# Nanobody edits at the interface with an MSS4 homolog

The target was a hymenopteran homolog of the guanine nucleotide exchange factor MSS4.

Target sequence: MSTNIIELKKDTEGKNKDKIYCSFCPSKMLNAGAARLINMDFALPYIHSKAEDKANQSETISAYWLIEDMYTFENIGVSHTVGNVKYLACADCERGPVGWHDLSTKKSYVASCRVKYE

Starting nanobody sequence: EVQLVESGGGLVQPGGSLRLSCAASGFTVSESFMHWVRQAPGKGLEWIGRIRKSGRTDYAPSLKSLVTISRDNSKNTLYLQMNSLRAEDTATYYCVRPYFGNGPDPDSHWGQGTTVTVSS

Here is the predicted structure of the unmutated complex.
Amino acid sequence: MSTNIIELKKDTEGKNKDKIYCSFCPSKMLNAGAARLINMDFALPYIHSKAEDKANQSETISAYWLIEDMYTFENIGVSHTVGNVKYLACADCERGPVGWHDLSTKKSYVASCRVKYE
Amino acid sequence: EVQLVESGGGLVQPGGSLRLSCAASGFTVSESFMHWVRQAPGKGLEWIGRIRKSGRTDYAPSLKSLVTISRDNSKNTLYLQMNSLRAEDTATYYCVRPYFGNGPDPDSHWGQGTTVTVSS
């Protein structure tokens, strides 16, 4: 069994110990303590890359940082909407998806493996 | 409750300059992305630019040399400085606190707008 390194990124209350940054630019997305780690399965499209990429394909990610209020983000934007979901991107460099936003609940989920920690 | 009140619009001659203000209440301007958007008569919405929480600004490419967005955090007020005004700058100007940082959307907080008329 692999150790889930993401469990080492949360404090005793389940919140992010470290600040959370964009993987592609220096932009800070969340201060420490701003989000809660949630274990849930959600398929997130691959980040766009070269012509050989699988831009219309997704991978299931099982650990997300939950943000209950959009105004908690230091930086977050929307790339596009599919059904009841808006896919999230860095508002500074516009790369993503880094997560998703549920239009019904108004809650946001940042993929733990698509961000950097500091 | 969140409110945004634009002011400073009016009649201005071509080539002139104008500074619009957006007084905010119910939140701290420096803790949000803020945008300026305009709508010319009979036209759709046109994004002008934004100021990020960090203070960095982004502008529409066609307006980049003509406008400046700034804020005065002690007055909780956002500004739009416009220079070298032209007839095509005639519009109602809105400040917007976005729901998502990268642009205005229907769920954003909008002011009621201030009208700028550029004519000789």

The target site combined helical Met70 and Tyr71, loop residues Phe73 to Ile76, Ala91, Asp92 and Glu94, and strand residues Gly77, Val78, Lys86, Leu88, His101 and Lys106. Numbering runs sequentially along each chain, without an antibody scheme. All structures and binding effects described here were computed by a prediction model, not measured in a laboratory.

Each mutant was made from and compared with the current lead, initially the starting nanobody. Edits always refer to binder residues.

## CDR3 against the target's helix and strands

Phe100Tyr left the modelled interaction about unchanged. The phenylalanine had rested against target Met70, Gly77, Val78, Lys86, Leu88 and His101. Tyrosine kept all but Gly77 and Leu88, suggesting that either aromatic ring suited this largely nonpolar patch. The current lead retained Phe100.

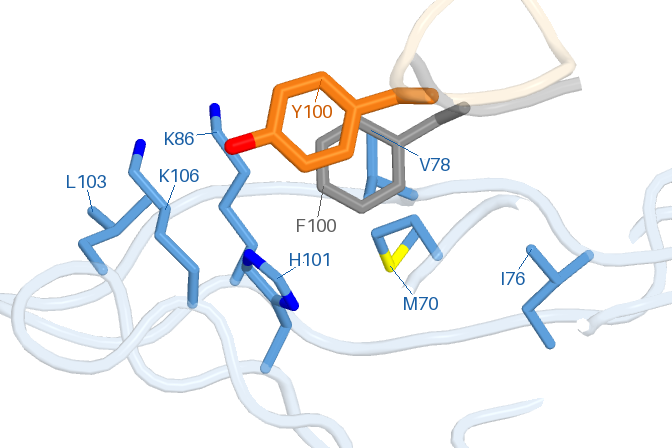
Phe100Tyr, with the old side chain in gray, the new one in orange and target residues, including Met70, Val78 and His101, in blue. These views use one predicted model apiece and draw its polar contacts as dashes; only those that persist from model to model count as bonds in the text.

Asn102Asp underperformed in silico and was dropped. Aspartate preserved the hydrogen bond to the target's Val78 backbone and the contact with Gly77 but lost Ala91, while binder Phe100 lost target Leu88. A negative charge near target Glu94 may have been unfavorable.

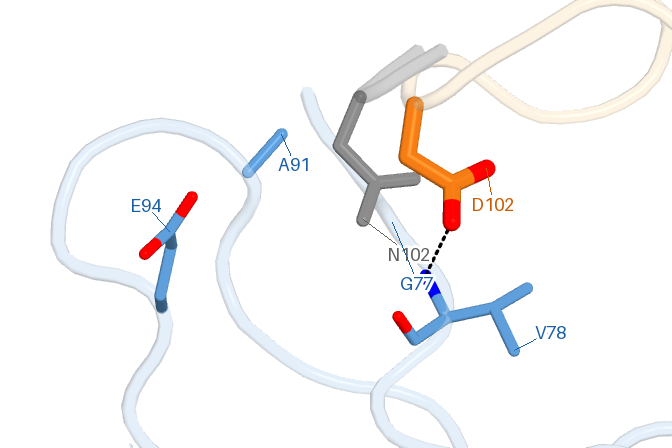
Asn102Asp beside target Gly77, Val78, Ala91 and Glu94.

With Tyr99Phe, the modelled interaction got weaker. The ring still met target Met70 and His101 but no longer touched Tyr71, so the hydroxyl probably helped seat it against the helix. Binder Tyr99 stayed.

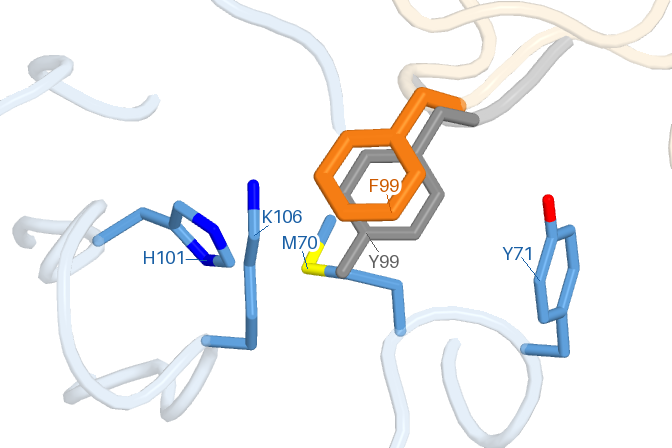
Tyr99Phe with target Met70, Tyr71 and His101.

The Phe100Arg mutant was expected to be a much weaker binder and was discarded. It could not be placed reliably on the target. Replacing a ring with a charged group plausibly disrupted packing around target Met70, Val78 and Leu88.

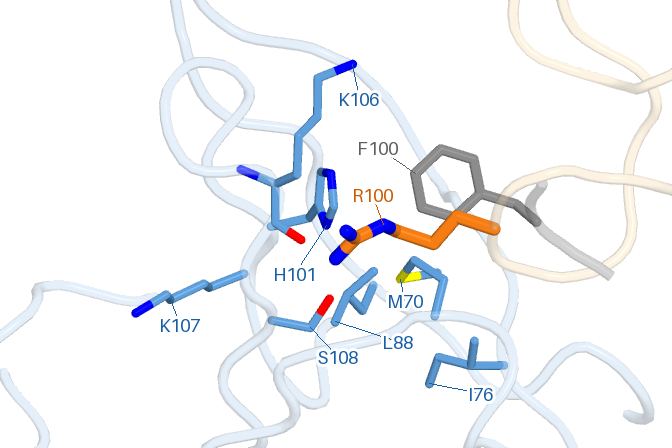
Phe100Arg laid onto the earlier design's pose, near target Met70, Leu88 and His101.

Asn102Tyr also underperformed heavily in silico and was not kept. No dependable pose emerged, but a bulky ring may not have fitted where asparagine had lain against target Gly77 and Ala91 and bonded to the Val78 backbone.

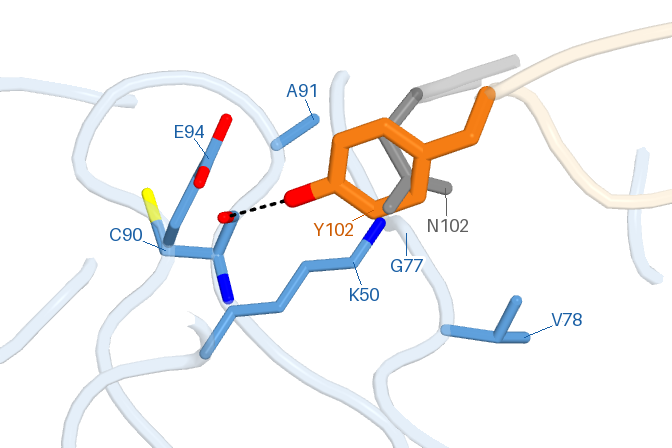
Asn102Tyr among target Gly77, Val78, Ala91 and Glu94.

## CDR1 and CDR3 along the target's loops

Phe33Trp/Gly101Leu strengthened the modelled interaction and became the current lead. In CDR1, Phe33 had touched target Asn75 and Ala91; tryptophan kept Asn75 and added a hydrogen bond to the Glu74 backbone. In CDR3, leucine exchanged glycine's backbone hydrogen bond with target Ile76 for packing against Tyr71 and Ile76. This mutant alone could not separate the two edits' contributions.

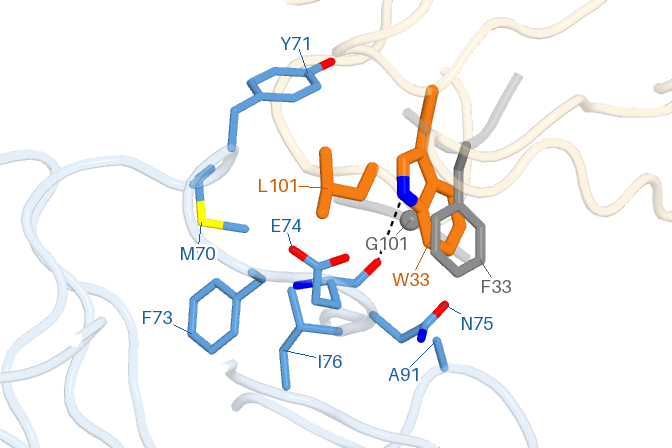
Phe33Trp/Gly101Leu with target Tyr71, Glu74, Asn75 and Ile76.

Leu101Phe outperformed that design in silico and was carried forward. The ring kept target Tyr71 and Ile76 and reached Phe73, Glu74 and Asn75, and the backbone bond to Ile76 returned. Broader coverage of the loop probably helped, as may the contacts regained by binder Arg52, Phe100 and Asn102.

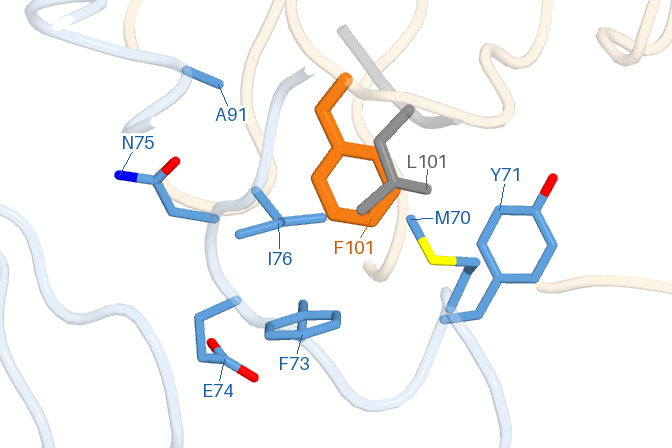
Leu101Phe beside target Tyr71 and Phe73 to Ile76.

In this background, Asn102Asp was expected to give a weaker binder and was set aside. The bond to the target's Val78 backbone survived, but packing against Gly77 and Ala91 disappeared. Binder Phe100 also lost target Gly77 and Leu88, suggesting a disturbance beyond the edited position.

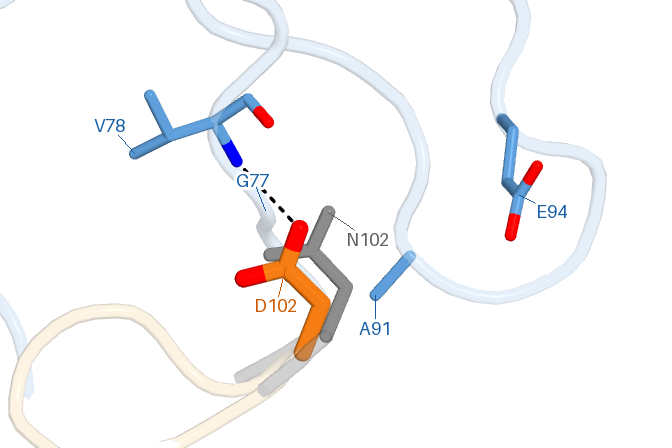
Asn102Asp with target Gly77, Val78, Ala91 and Glu94.

Trp33Phe made the modelled interaction much weaker. In the current lead, tryptophan bonded to the target's Glu74 backbone and touched Asn75, Ala91 and Asp92; phenylalanine reached only Ala91. This reversal isolated the value of Trp33, which was retained and probably benefited from both its larger ring system and its NH donor.

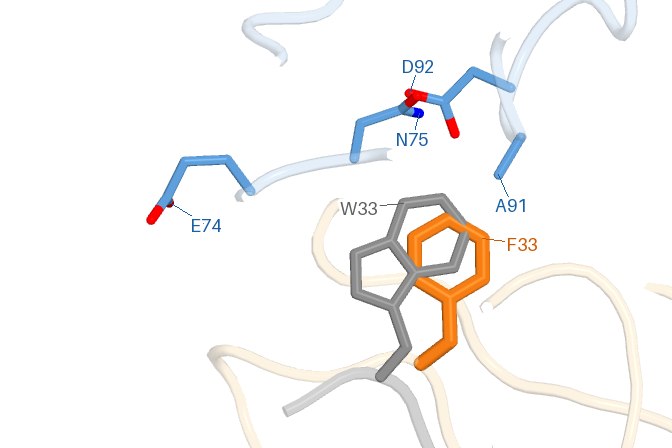
Trp33Phe near target Glu74, Asn75, Ala91 and Asp92.

The Phe101Arg mutant was expected to be a stronger binder and became the current lead. Arginine gave up target Glu74 and Asn75 but kept Tyr71, Phe73 and Ile76, including the Ile76 backbone bond. It added hydrogen bonds to the backbones of target Met70 and Phe73, suggesting that its long chain delivered donors to available carbonyls. Elsewhere, binder Arg52 and Arg97 gained hydrogen bonds to target Asp92 and Tyr71, respectively, although binder Trp33 lost its Glu74 bond and Asn75 contact.

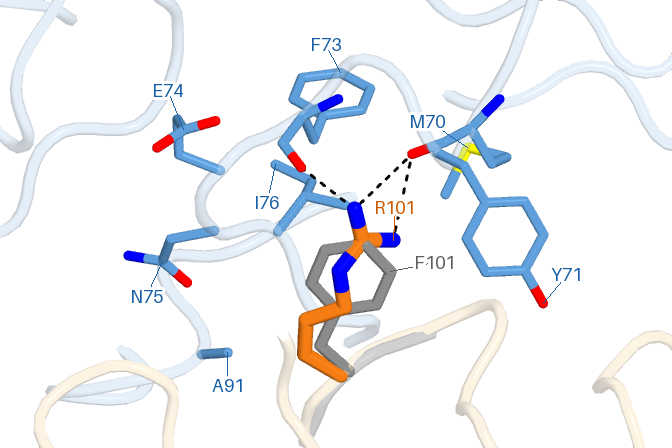
Phe101Arg with target Met70, Tyr71, Phe73 and Ile76.

## CDR3 around target Tyr71 and Gly77

Tyr99Phe/Arg101Gly underperformed by a wide margin in silico and was rejected. Phe99 touched only target Met70, losing His101 and both the packing and hydrogen bond with Tyr71. Gly101 retained just the backbone bond to target Ile76. Both edits removed contacts, and their shares of the decline were unresolved.

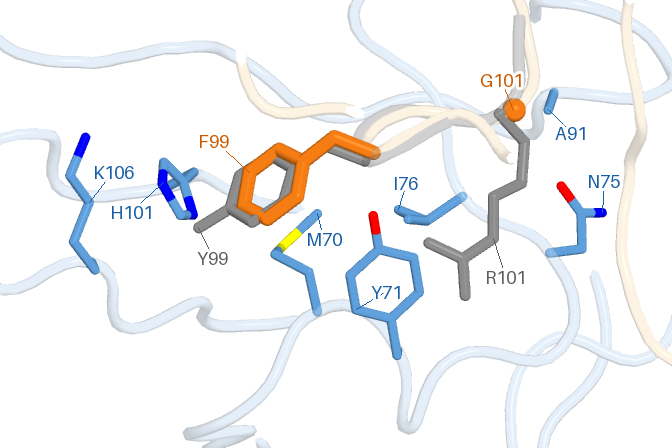
Tyr99Phe/Arg101Gly beside target Met70, Tyr71, Ile76 and His101.

Asn102Asp, now next to binder Arg101, sharply weakened the modelled interaction, so asparagine remained. Aspartate held target Gly77 and the Val78 backbone but lost Ala91, while Arg101 stopped packing against target Tyr71 and Phe73. Because the two side chains are similar in size, the recurring penalty pointed to the added charge or the missing amide donor.

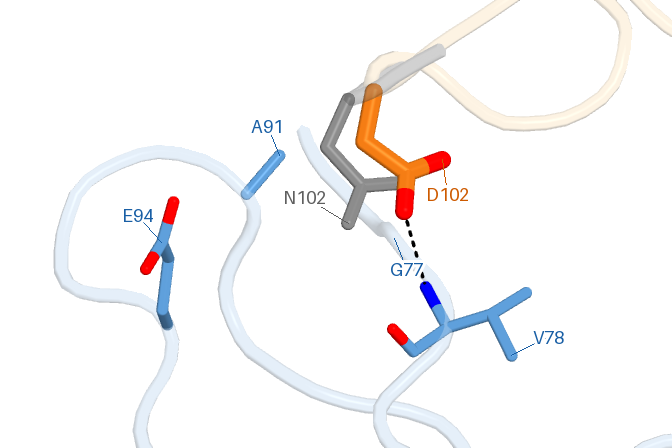
Asn102Asp near target Gly77, Val78, Ala91 and Glu94.

Arg97Val/Pro98Thr was expected to give a far weaker binder and was not adopted. Arg97 had lain against target Tyr71 and bonded to it through the binder backbone, whereas Pro98 had only grazed it. The mutant had no trustworthy pose, leaving lost packing and altered CDR3 shape as possible causes.

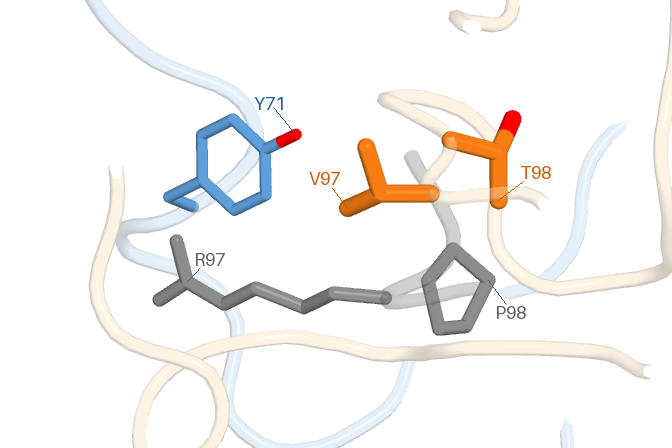
Arg97Val/Pro98Thr beside target Tyr71.

With Arg97Phe/Phe100Ser, the modelled interaction became much weaker, and the current lead stood. Phe97 preserved both interactions with target Tyr71. Ser100 bonded to the target's Val78 backbone but lost all the ring's packing. That loss was a plausible cause, although this pair did not isolate it.

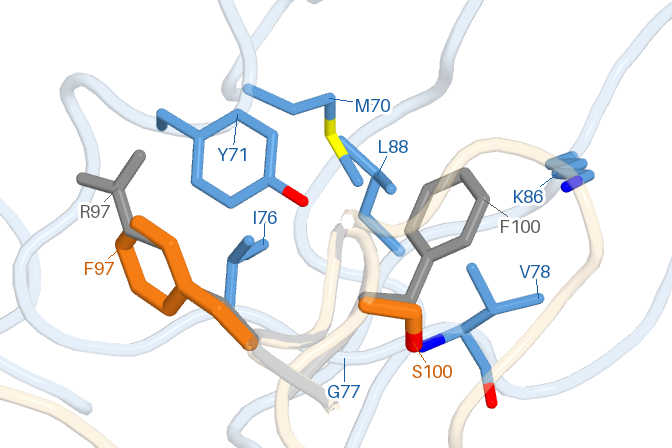
Arg97Phe/Phe100Ser with target Met70, Tyr71, Val78 and Leu88.

Arg101Ile greatly underperformed in silico and was dropped. Isoleucine touched target Ile76, Gly77 and Ala91 but lost the Tyr71 and Phe73 packing and all of arginine's hydrogen bonds. A short, branched hydrocarbon apparently lacked the reach and the donors to replace it.

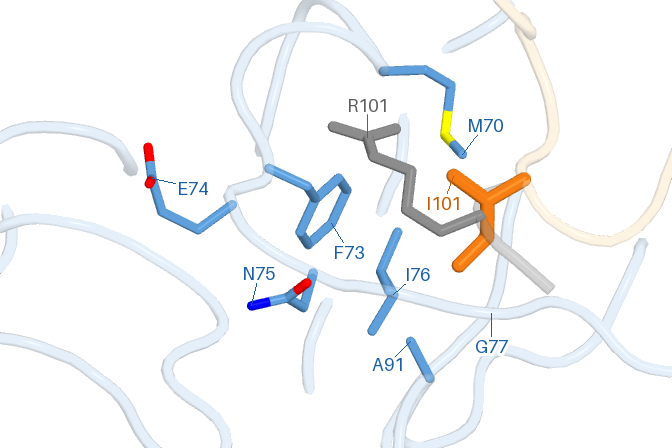
Arg101Ile among target Met70, Phe73, Ile76, Gly77 and Ala91.

Arg97Phe alone was expected to yield a much weaker binder, so arginine stayed. Here the ring scarcely met target Tyr71, the backbone hydrogen bond vanished, and binder Arg101 also lost Tyr71. Arg97 may therefore have helped position CDR3, and the decline with Arg97Phe/Phe100Ser could not be assigned solely to serine.

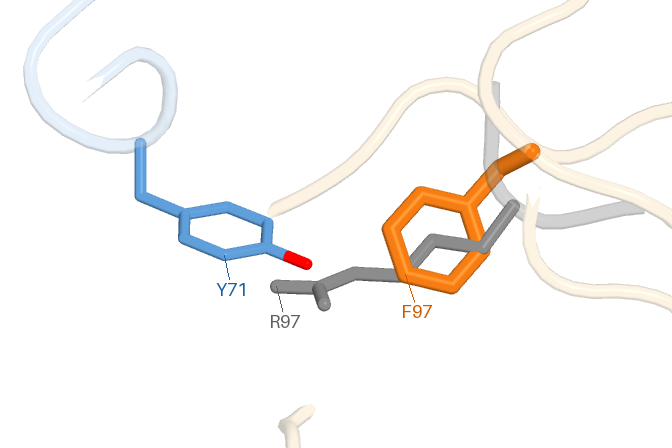
Arg97Phe near target Tyr71, with the old binder laid onto the new pose.

Arg97Ile/Phe100His weakened the modelled interaction severely and was discarded. It replaced the arginine lying against target Tyr71 and put a smaller, more polar ring at binder position 100. Without a reliable pose, contacts could not show which edit mattered more.

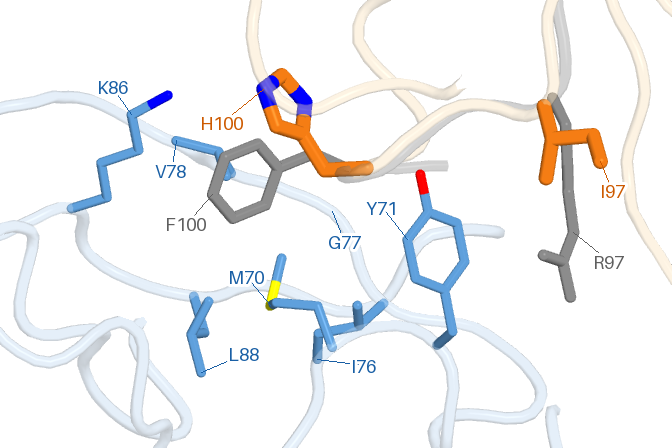
Arg97Ile/Phe100His with target Met70, Tyr71, Val78 and Leu88.

## The whole interface

The best design was the starting nanobody with Phe33Trp/Gly101Arg. It far outperformed the start in silico, and its interface was predicted with confidence.

Final sequence: EVQLVESGGGLVQPGGSLRLSCAASGFTVSESWMHWVRQAPGKGLEWIGRIRKSGRTDYAPSLKSLVTISRDNSKNTLYLQMNSLRAEDTATYYCVRPYFRNGPDPDSHWGQGTTVTVSS

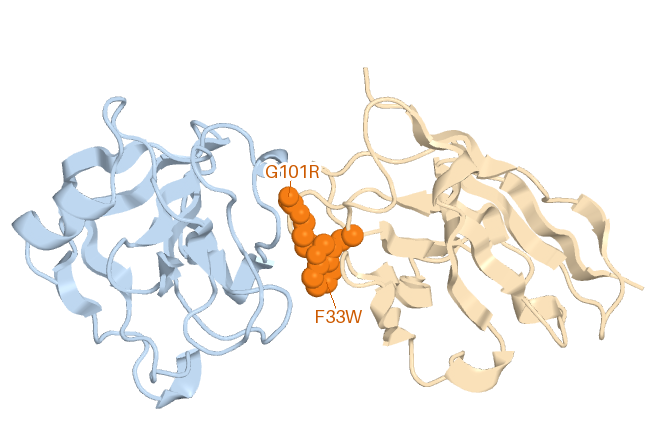
The final complex, with the target in pale blue, the binder in pale orange and side chains differing from the start as orange spheres.

The predictions favored an interface carried by CDR3 and supported by a large aromatic in CDR1, with binder Trp33 against target Ala91 and Asp92. Within CDR3, they favored Arg97 and Tyr99 against target Tyr71, phenylalanine or tyrosine at position 100 over the Met70 and Val78 patch, and a compact, neutral asparagine at 102. At binder position 101, arginine ranked best, combining packing with hydrogen bonds to the target backbone. Binder Arg52, Lys53 and Asp107 formed modelled salt bridges with target Asp92, Glu74 and Lys106, respectively, but were never edited.

The predictions argued against shrinking binder position 33 to phenylalanine, replacing Arg97, removing the Tyr99 hydroxyl, and placing arginine at 100, isoleucine at 101, or aspartate or tyrosine at 102.